The surface our nanobody covers is a largely helical patch on an SCP2 domain-containing protein from Mycobacteriales. It offers methionines, leucines and other hydrophobic side chains, with lysines and short loops alongside. Every structure and outcome here comes from a model, so experiments might show different effects on binding.

The target sequence: MLAFTDPTDLRKFVGGIFEKAYLDEKLGPKLTATGAVLLVSCHDPVCEVVLDMPNNKVYSSVAEGGVTPNATLRMSSEDANKFWQGKLNMTMALTKGTVKAEGQIMKVLKLVPSTKFLFPIYIQDLKDAGREDLIA

The starting nanobody: QVQLAESGGGLVQPGGSLRLSCSASGGDSPLIAMGWYRQAPGKQRELVASIFLVGGGETNYADSVKGRFTISRDNVEKRVYLEMNNLKPEDTAVYYCNAFDDFDEYWGQGTQVTVSS

Modelled complex:
Amino acid sequence: MLAFTDPTDLRKFVGGIFEKAYLDEKLGPKLTATGAVLLVSCHDPVCEVVLDMPNNKVYSSVAEGGVTPNATLRMSSEDANKFWQGKLNMTMALTKGTVKAEGQIMKVLKLVPSTKFLFPIYIQDLKDAGREDLIA
Amino acid sequence: QVQLAESGGGLVQPGGSLRLSCSASGGDSPLIAMGWYRQAPGKQRELVASIFLVGGGETNYADSVKGRFTISRDNVEKRVYLEMNNLKPEDTAVYYCNAFDDFDEYWGQGTQVTVSS
Repeated sequence: MLAFTDPTDLRKFVGGIFEKAYLDEKLGPKLTATGAVLLVSCHDPVCEVVLDMPNNKVYSSVAEGGVTPNATLRMSSEDANKFWQGKLNMTMALTKGTVKAEGQIMKVLKLVPSTKFLFPIYIQDLKDAGREDLIA
Repeated sequence: QVQLAESGGGLVQPGGSLRLSCSASGGDSPLIAMGWYRQAPGKQRELVASIFLVGGGETNYADSVKGRFTISRDNVEKRVYLEMNNLKPEDTAVYYCNAFDDFDEYWGQGTQVTVSS
């Protein structure tokens, strides 16, 4: 079972990898340049994380950030976890409708090919937290 | 691996029209989106229009071309078109096809559009 078991897992692990992405010399400036305030909204369990890319911030909710998302990705928590392990093809997920994209999402999706170097880092973050149950 | 081939550029008078075409070939996976960028002499490359190849085909346009340019897709042939109407001298540029998938971003070689009397 690769779905998150706690709604806070999304902010911890997906939010956490974005915090590292913001610090990367090549990817960080590209994220800032998107102008995106991205809401990642998951089901099973219901949870969300907000990625405020211009300000390099991560929030557990829209309310916490006091910001208005201009882009949204909707998916299962299992698919969010699988993406960051390199086990989800975003094009196929969008085609099937298992990931739904809304708003000014094109600039964010253009960066998907640039995220591959983070996959082993994300997997190590799961190991460091004792969450081998989430490793695909 | 994905290769993009543009066509349809040329010389046209102000107020005229051109239709650019771009086909994608090669590669093992579907593309998320395709689009057009342009670069005028001495300027930075800028987005002109883009369209999703998945879902309902949502589009995005630069403000400078809204109402004059229309992007469209043919998913069967993996092709996109840019209909350029009411062309102006400031539209003069090399127009580049762009695409991306889960793995990489791809660029065409460019096609020259010149708008001059």

Residues are numbered sequentially along each chain, without an antibody numbering scheme. At the start, the binder's CDR1 rests mainly on target T91, CDR2 meets L94, I105, M106 and L109, and CDR3 stretches from target N89 across to K110 and K116. Each round mutates the parent sequence, meaning the best design so far, and is judged against it.

## Round 1: positions 31, 32 and 54

We begin with L to Q at position 31, I to H at position 32 and V to I at position 54, and predicted affinity falls sharply. In the parent, binder L31 grazes target T91, I32 packs against it, and V54 rests on target L94. The variant cannot be placed reliably. A polar ring may suit position 32 poorly, but three simultaneous mutations leave the cause open.

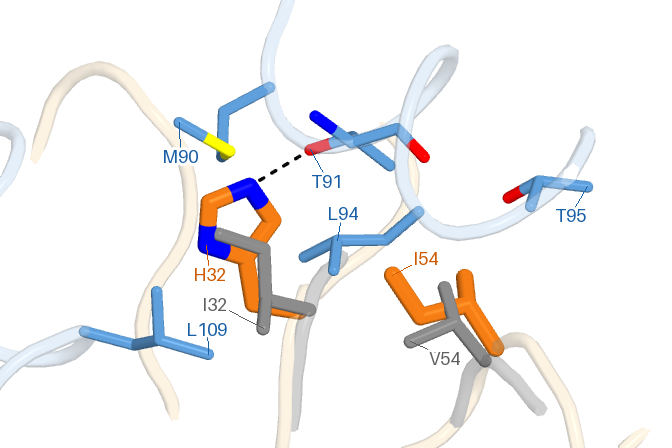
I to H at position 32 and V to I at position 54 near target T91 and L94, with old side chains gray, new ones orange and target residues blue. These views use one predicted model apiece and draw its polar contacts as dashes; a bond that most other predictions lack is treated as absent in the text.

## Round 2: positions 30, 32 and 52

With P to R at position 30, I to L at position 32 and F to L at position 52, the design ranks higher. Binder position 30 shifts its contact from target T91 to M92. Binder L32 keeps T91 and adds target L109, while L52 holds target M106 and L109 but gives up I105. Elsewhere, binder D102 gains target V112 and F100 loses M106.

The leucines may fit this hydrophobic surface more comfortably, though no mutation can take the credit alone. All three enter the parent sequence.

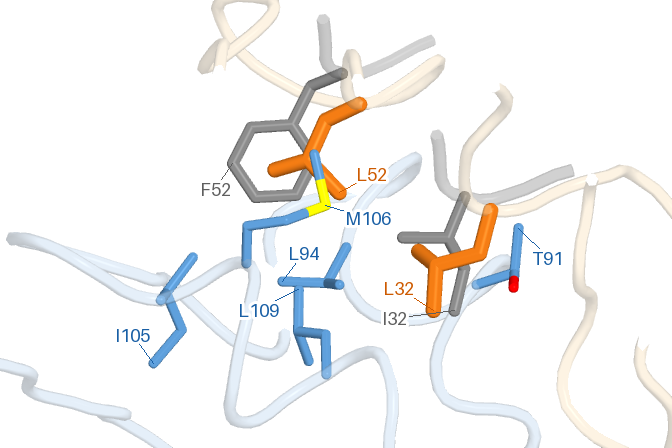
F to L at position 52 and I to L at position 32, beside target T91, M106 and L109.

## Round 3: position 102

Predicted affinity falls with D to M at position 102. Binder D102 hydrogen bonds to the backbone of target M90 and T91, and to the T91 side chain. Methionine keeps the packing and extends it to target F83 and L88, but loses those bonds. A carboxylate is well suited to backbone amides and a threonine hydroxyl, and extra hydrophobic contact apparently cannot replace it. We keep the aspartate.

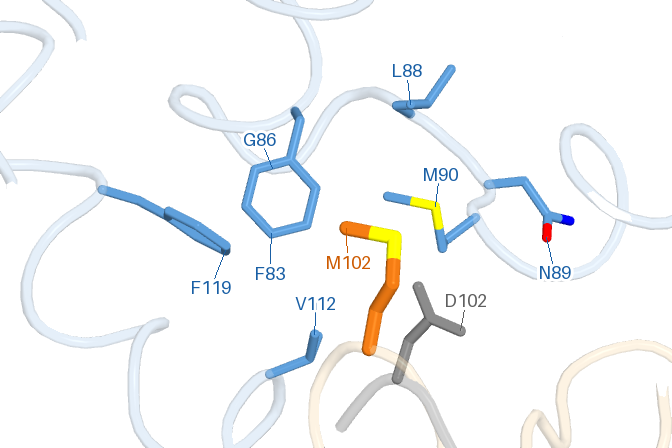
D to M at position 102, among target F83, L88, N89, M90 and V112.

## Round 4: positions 58, 100 and 102

Combining E to K at position 58, F to I at position 100 and D to M at position 102 ranks far lower. Binder position 58 loses its hydrogen bond to the target I105 backbone, and I100 keeps target K110 and P113 but misses L109. Binder M102 is left packing only against target F83, and the salt bridge from binder E105 to K110 disappears. Round 3 makes the methionine a suspect, though it may not explain the whole drop.

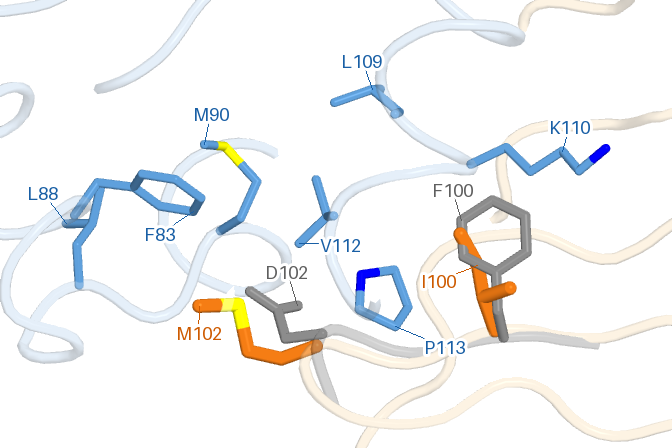
D to M at position 102 and F to I at position 100, with target F83, M90, K110 and P113.

## Round 5: positions 101, 103 and 104

Next come D to G at position 101, F to L at position 103 and D to E at position 104, and predicted affinity falls. Position 101 makes only glancing contact either way. The clearer change is at target K116, which loses both a hydrogen bond from the binder's backbone at 103 and a salt bridge from D104. Glutamate preserves the charge, so reach or loop shape may be the problem.

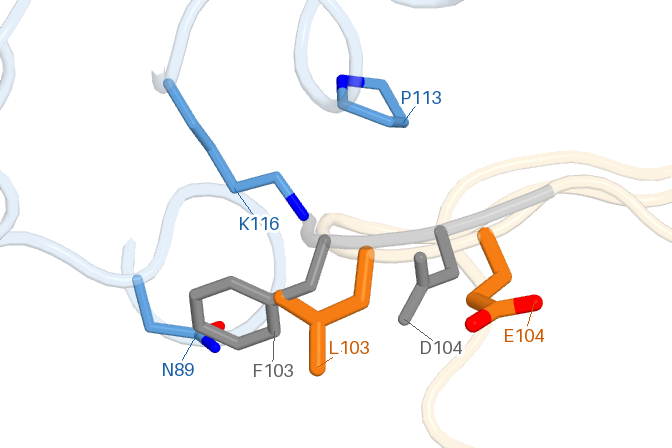
F to L at position 103 and D to E at position 104, near target P113 and K116.

## Round 6: positions 52, 100 and 105

A design with L to Y at position 52, F to V at position 100 and E to D at position 105 ranks much lower. No dependable complex emerges, so we can only reason from the parent. There, binder L52 sits on target M106 and L109, F100 covers L109, K110 and P113, and E105 pairs with K110. Adding a hydroxyl at the first site or shortening the other side chains could each disturb the fit.

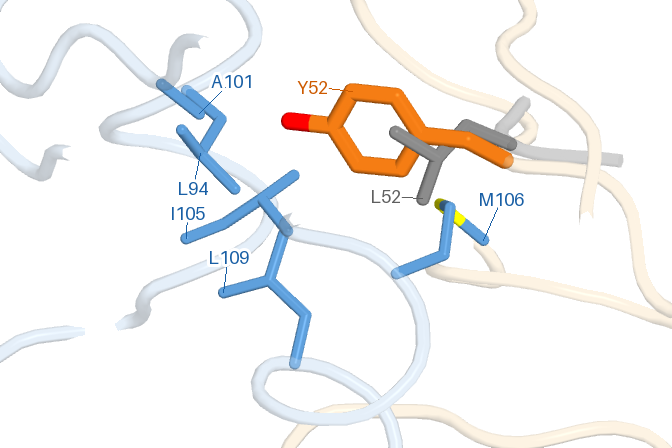
L to Y at position 52, beside target I105, M106 and L109.

## Round 7: positions 32, 52 and 104

Predicted affinity drops steeply after L to F at position 32, L to H at position 52 and D to E at position 104. The binding geometry becomes uncertain. Rings replace the leucines that meet on target L109, and the partner of target K116 grows longer. Crowding or misplaced polarity is plausible, but untested on its own.

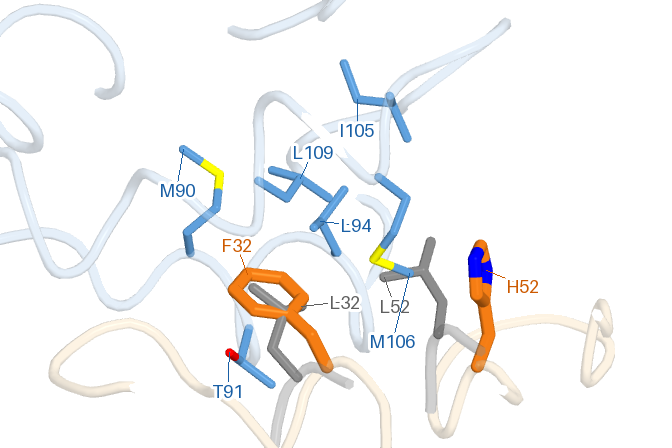
L to F at position 32 and L to H at position 52, near target T91, M106 and L109.

## Round 8: positions 31, 54 and 100

Here we have L to R at position 31, V to H at position 54 and F to P at position 100, and the ranking is far lower. Again the model finds no trustworthy arrangement. Histidine brings polarity to the contact with target L94, while proline removes the ring lying over target L109, K110 and P113 and could bend CDR3.

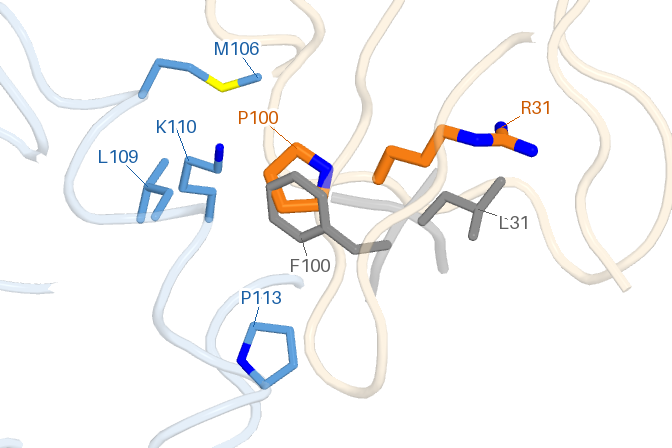
F to P at position 100 and L to R at position 31, with target L109, K110 and P113.

## Round 9: position 58

On its own, E to K at position 58 leaves predicted affinity about the same. The binder trades a hydrogen bond to the backbone of target I105 for one to the backbone of target G103. Backbone offers both donors and acceptors, which may explain why either charge is tolerated in this setting. The parent stays.

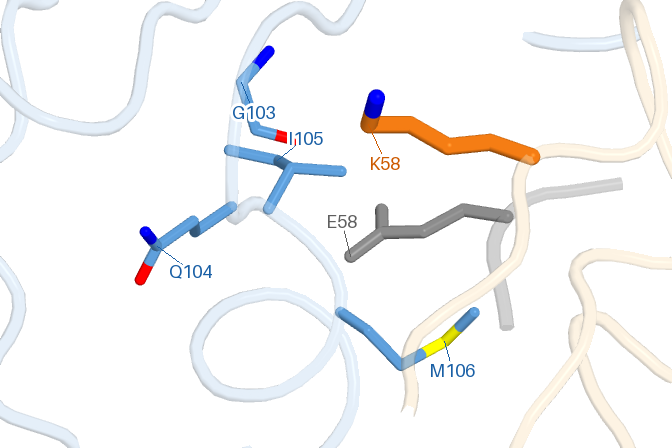
E to K at position 58, beside target G103, Q104, I105 and M106.

## Round 10: position 101

D to N at position 101 makes little difference to the ranking. The aspartate only brushes target P113, and the asparagine brushes P113 and T91. This charge seems to contribute little, and the mutation is not kept.

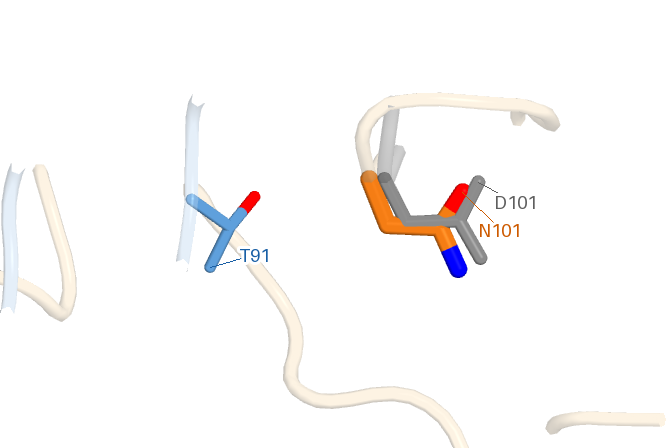
D to N at position 101, near target T91.

## Round 11: position 54

With V to P at position 54, predicted affinity holds roughly level. Proline keeps the contact with target L94 and adds T95, while binder L32 slips off target L109, as it also does in rounds 9 and 10. Either compact nonpolar residue seems adequate, and valine remains.

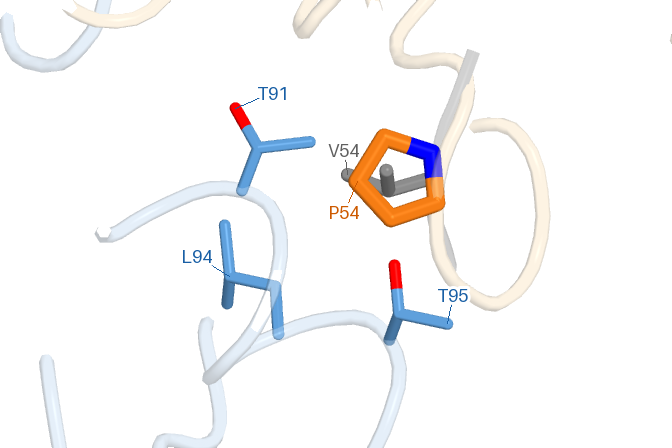
V to P at position 54, against target L94 and T95.

## Round 12: positions 58, 100 and 103

E to Q at position 58, F to R at position 100 and F to V at position 103 together rank far lower. The prediction settles on no reliable binding mode. In the parent, binder F100 lies against target K110, so an arginine there might be repelled. The other mutations alter residues that hydrogen bond to target I105 and K116, and may contribute too.

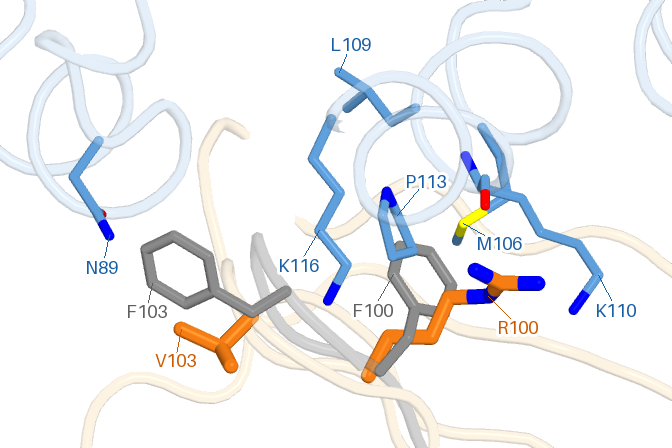
F to R at position 100 and F to V at position 103, laid onto the parent's pose near target K110, P113 and K116.

## Round 13: positions 32, 51 and 52

Now take L to F at position 32, I to L at position 51 and L to I at position 52: predicted affinity falls a long way. Binder I51 hardly meets the target, but L32 and L52 both press on target L109. All the replacements are hydrophobic, which points toward shape, though without a credible complex we cannot locate the problem.

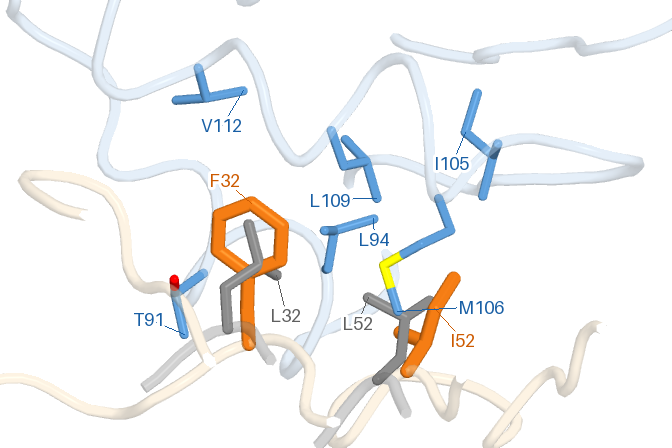
L to F at position 32 and L to I at position 52, near target T91, M106 and L109.

## Round 14: positions 58, 59 and 100

For E to K at position 58, T to W at position 59 and F to I at position 100, predicted affinity rises. Binder K58 packs along target I105 and M106 in place of the old hydrogen bond. Binder W59 just grazes M106, where threonine had no lasting contact, and I100 keeps target K110 and P113 while releasing L109.

The neighbors adjust as well. Binder L32 moves from target L109 to V112, N60 gains M106, A33 loses its packing there, and Y37 loses its hydrogen bond to K110. Two of these mutations appeared in round 4, but here D102 is intact and W59 is present. The contacts do not single out a cause, and all three are carried forward.

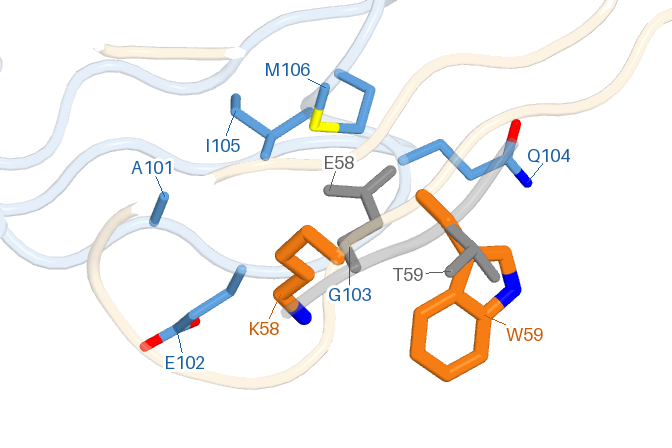
E to K at position 58 and T to W at position 59, beside target G103, I105 and M106.

## Round 15: position 33

A to I at position 33 ranks higher. The binder's alanine scarcely reaches target M106 and K110, whereas isoleucine packs against both and against L109. The larger side chain probably fills space over this helix, including the leucine that binder positions 32 and 100 have just released. This gain belongs to a single mutation, and I33 joins the parent sequence.

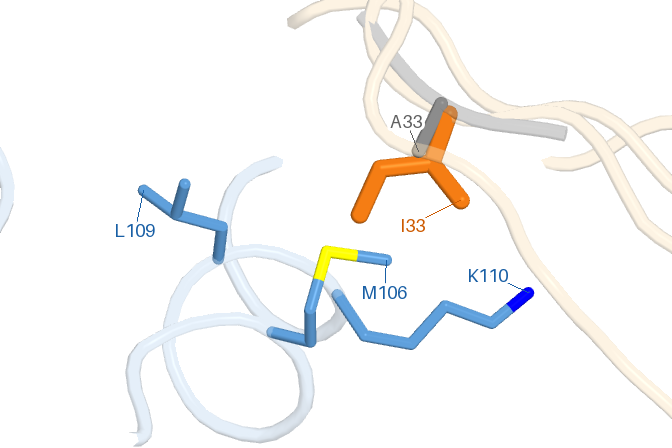
A to I at position 33, against target M106, L109 and K110.

## Round 16: positions 32, 54 and 105

Predicted affinity falls heavily with L to F at position 32, V to L at position 54 and E to A at position 105. The variant has no convincing placement. It enlarges the residues facing target T91, V112 and L94, and removes the salt bridge partner of target K110. Every design with binder F32 has ranked far lower, though always alongside other mutations.

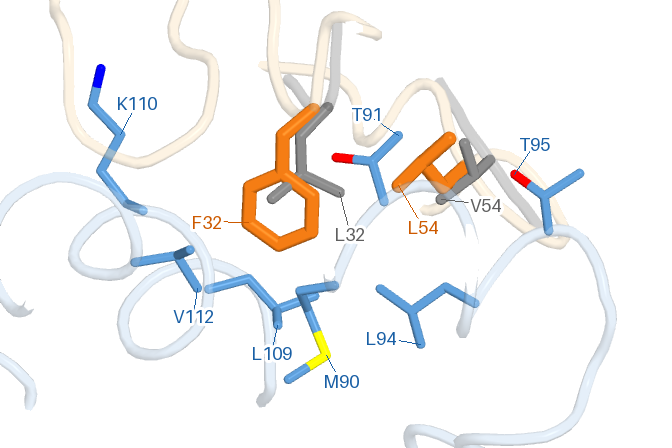
L to F at position 32 and V to L at position 54, laid onto the parent's pose near target T91, L94 and V112.

## Round 17: position 100

Reverting I to F at position 100 ranks the design far lower. Both side chains pack against target K110 and P113, so the visible losses lie elsewhere: binder L32 leaves target V112, K58 leaves I105, and N98 loses a hydrogen bond to K110. Phenylalanine served in earlier parents, so its cost seems to depend on context. Perhaps, with I33 on the same helix, the ring no longer has room.

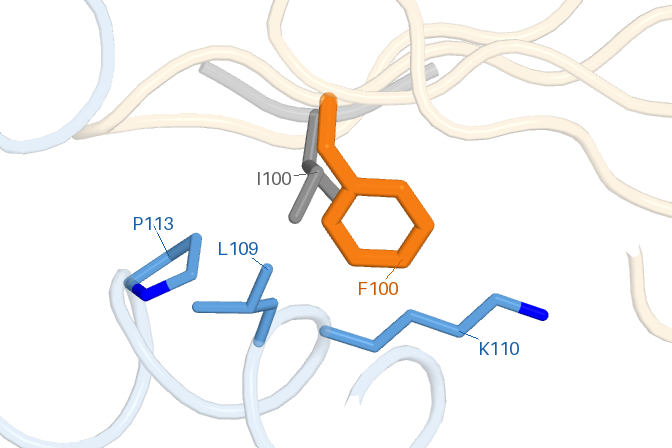
I to F at position 100, beside target L109, K110 and P113.

## Round 18: positions 30, 58 and 102

With R to P at position 30, K to E at position 58 and D to N at position 102, predicted affinity falls sharply. Proline still packs against target T91 and M92 but lacks the arginine's hydrogen bond to T95. Glutamate only skims target I105 and M106, and binder N60 loses M106. Asparagine keeps the bond to the target M90 backbone but loses those to T91. That echoes round 3, although all three mutations could share the cost.

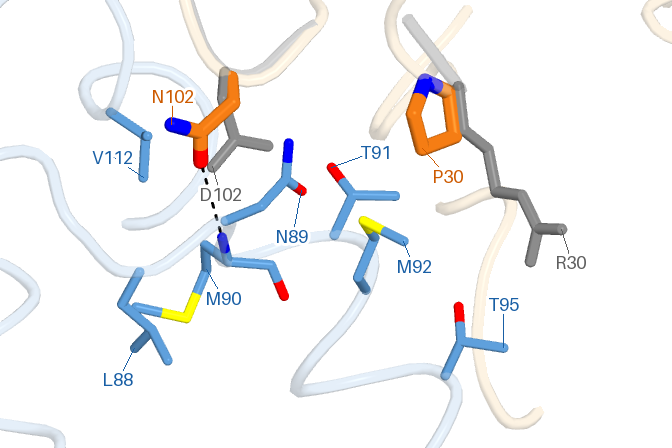
D to N at position 102 and R to P at position 30, near target M90, T91, M92 and T95.

## What the target wants

The best design is the one from round 15. It ranks far above the start, with a confidently predicted interface, and carries R30, L32, I33, L52, K58, W59 and I100.

Its sequence: QVQLAESGGGLVQPGGSLRLSCSASGGDSRLLIMGWYRQAPGKQRELVASILLVGGGKWNYADSVKGRFTISRDNVEKRVYLEMNNLKPEDTAVYYCNAIDDFDEYWGQGTQVTVSS

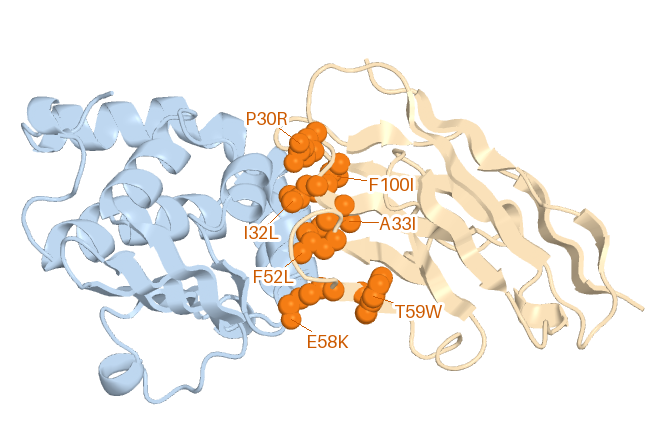
The whole final complex, with the target pale blue, the binder pale orange and side chains that differ from the start as orange spheres.

The predictions favor aliphatic side chains over the target helix bearing M106, L109, K110 and P113: isoleucine at binder positions 33 and 100, and leucine at 52. Binder L32 covers target T91 and V112, and a compact residue at 54 covers L94. Around that core they favor polar anchors, with binder D102 bonding to target M90 and T91, D104 and the backbone at 103 holding K116, and N98 and E105 holding K110.

Single mutations give the firmest support to I33, D102 and, in the final setting, I100. Binder R30, K58 and W59 are favored only as parts of combinations, while position 101 tolerates losing its charge.

The predictions argue against trading the hydrogen bonds of binder D102 for hydrophobic contact, and against phenylalanine at 100 in the final design. More tentatively, they disfavor rings at 32, polar rings at 52, and changes to the acidic residues that meet the target's lysines.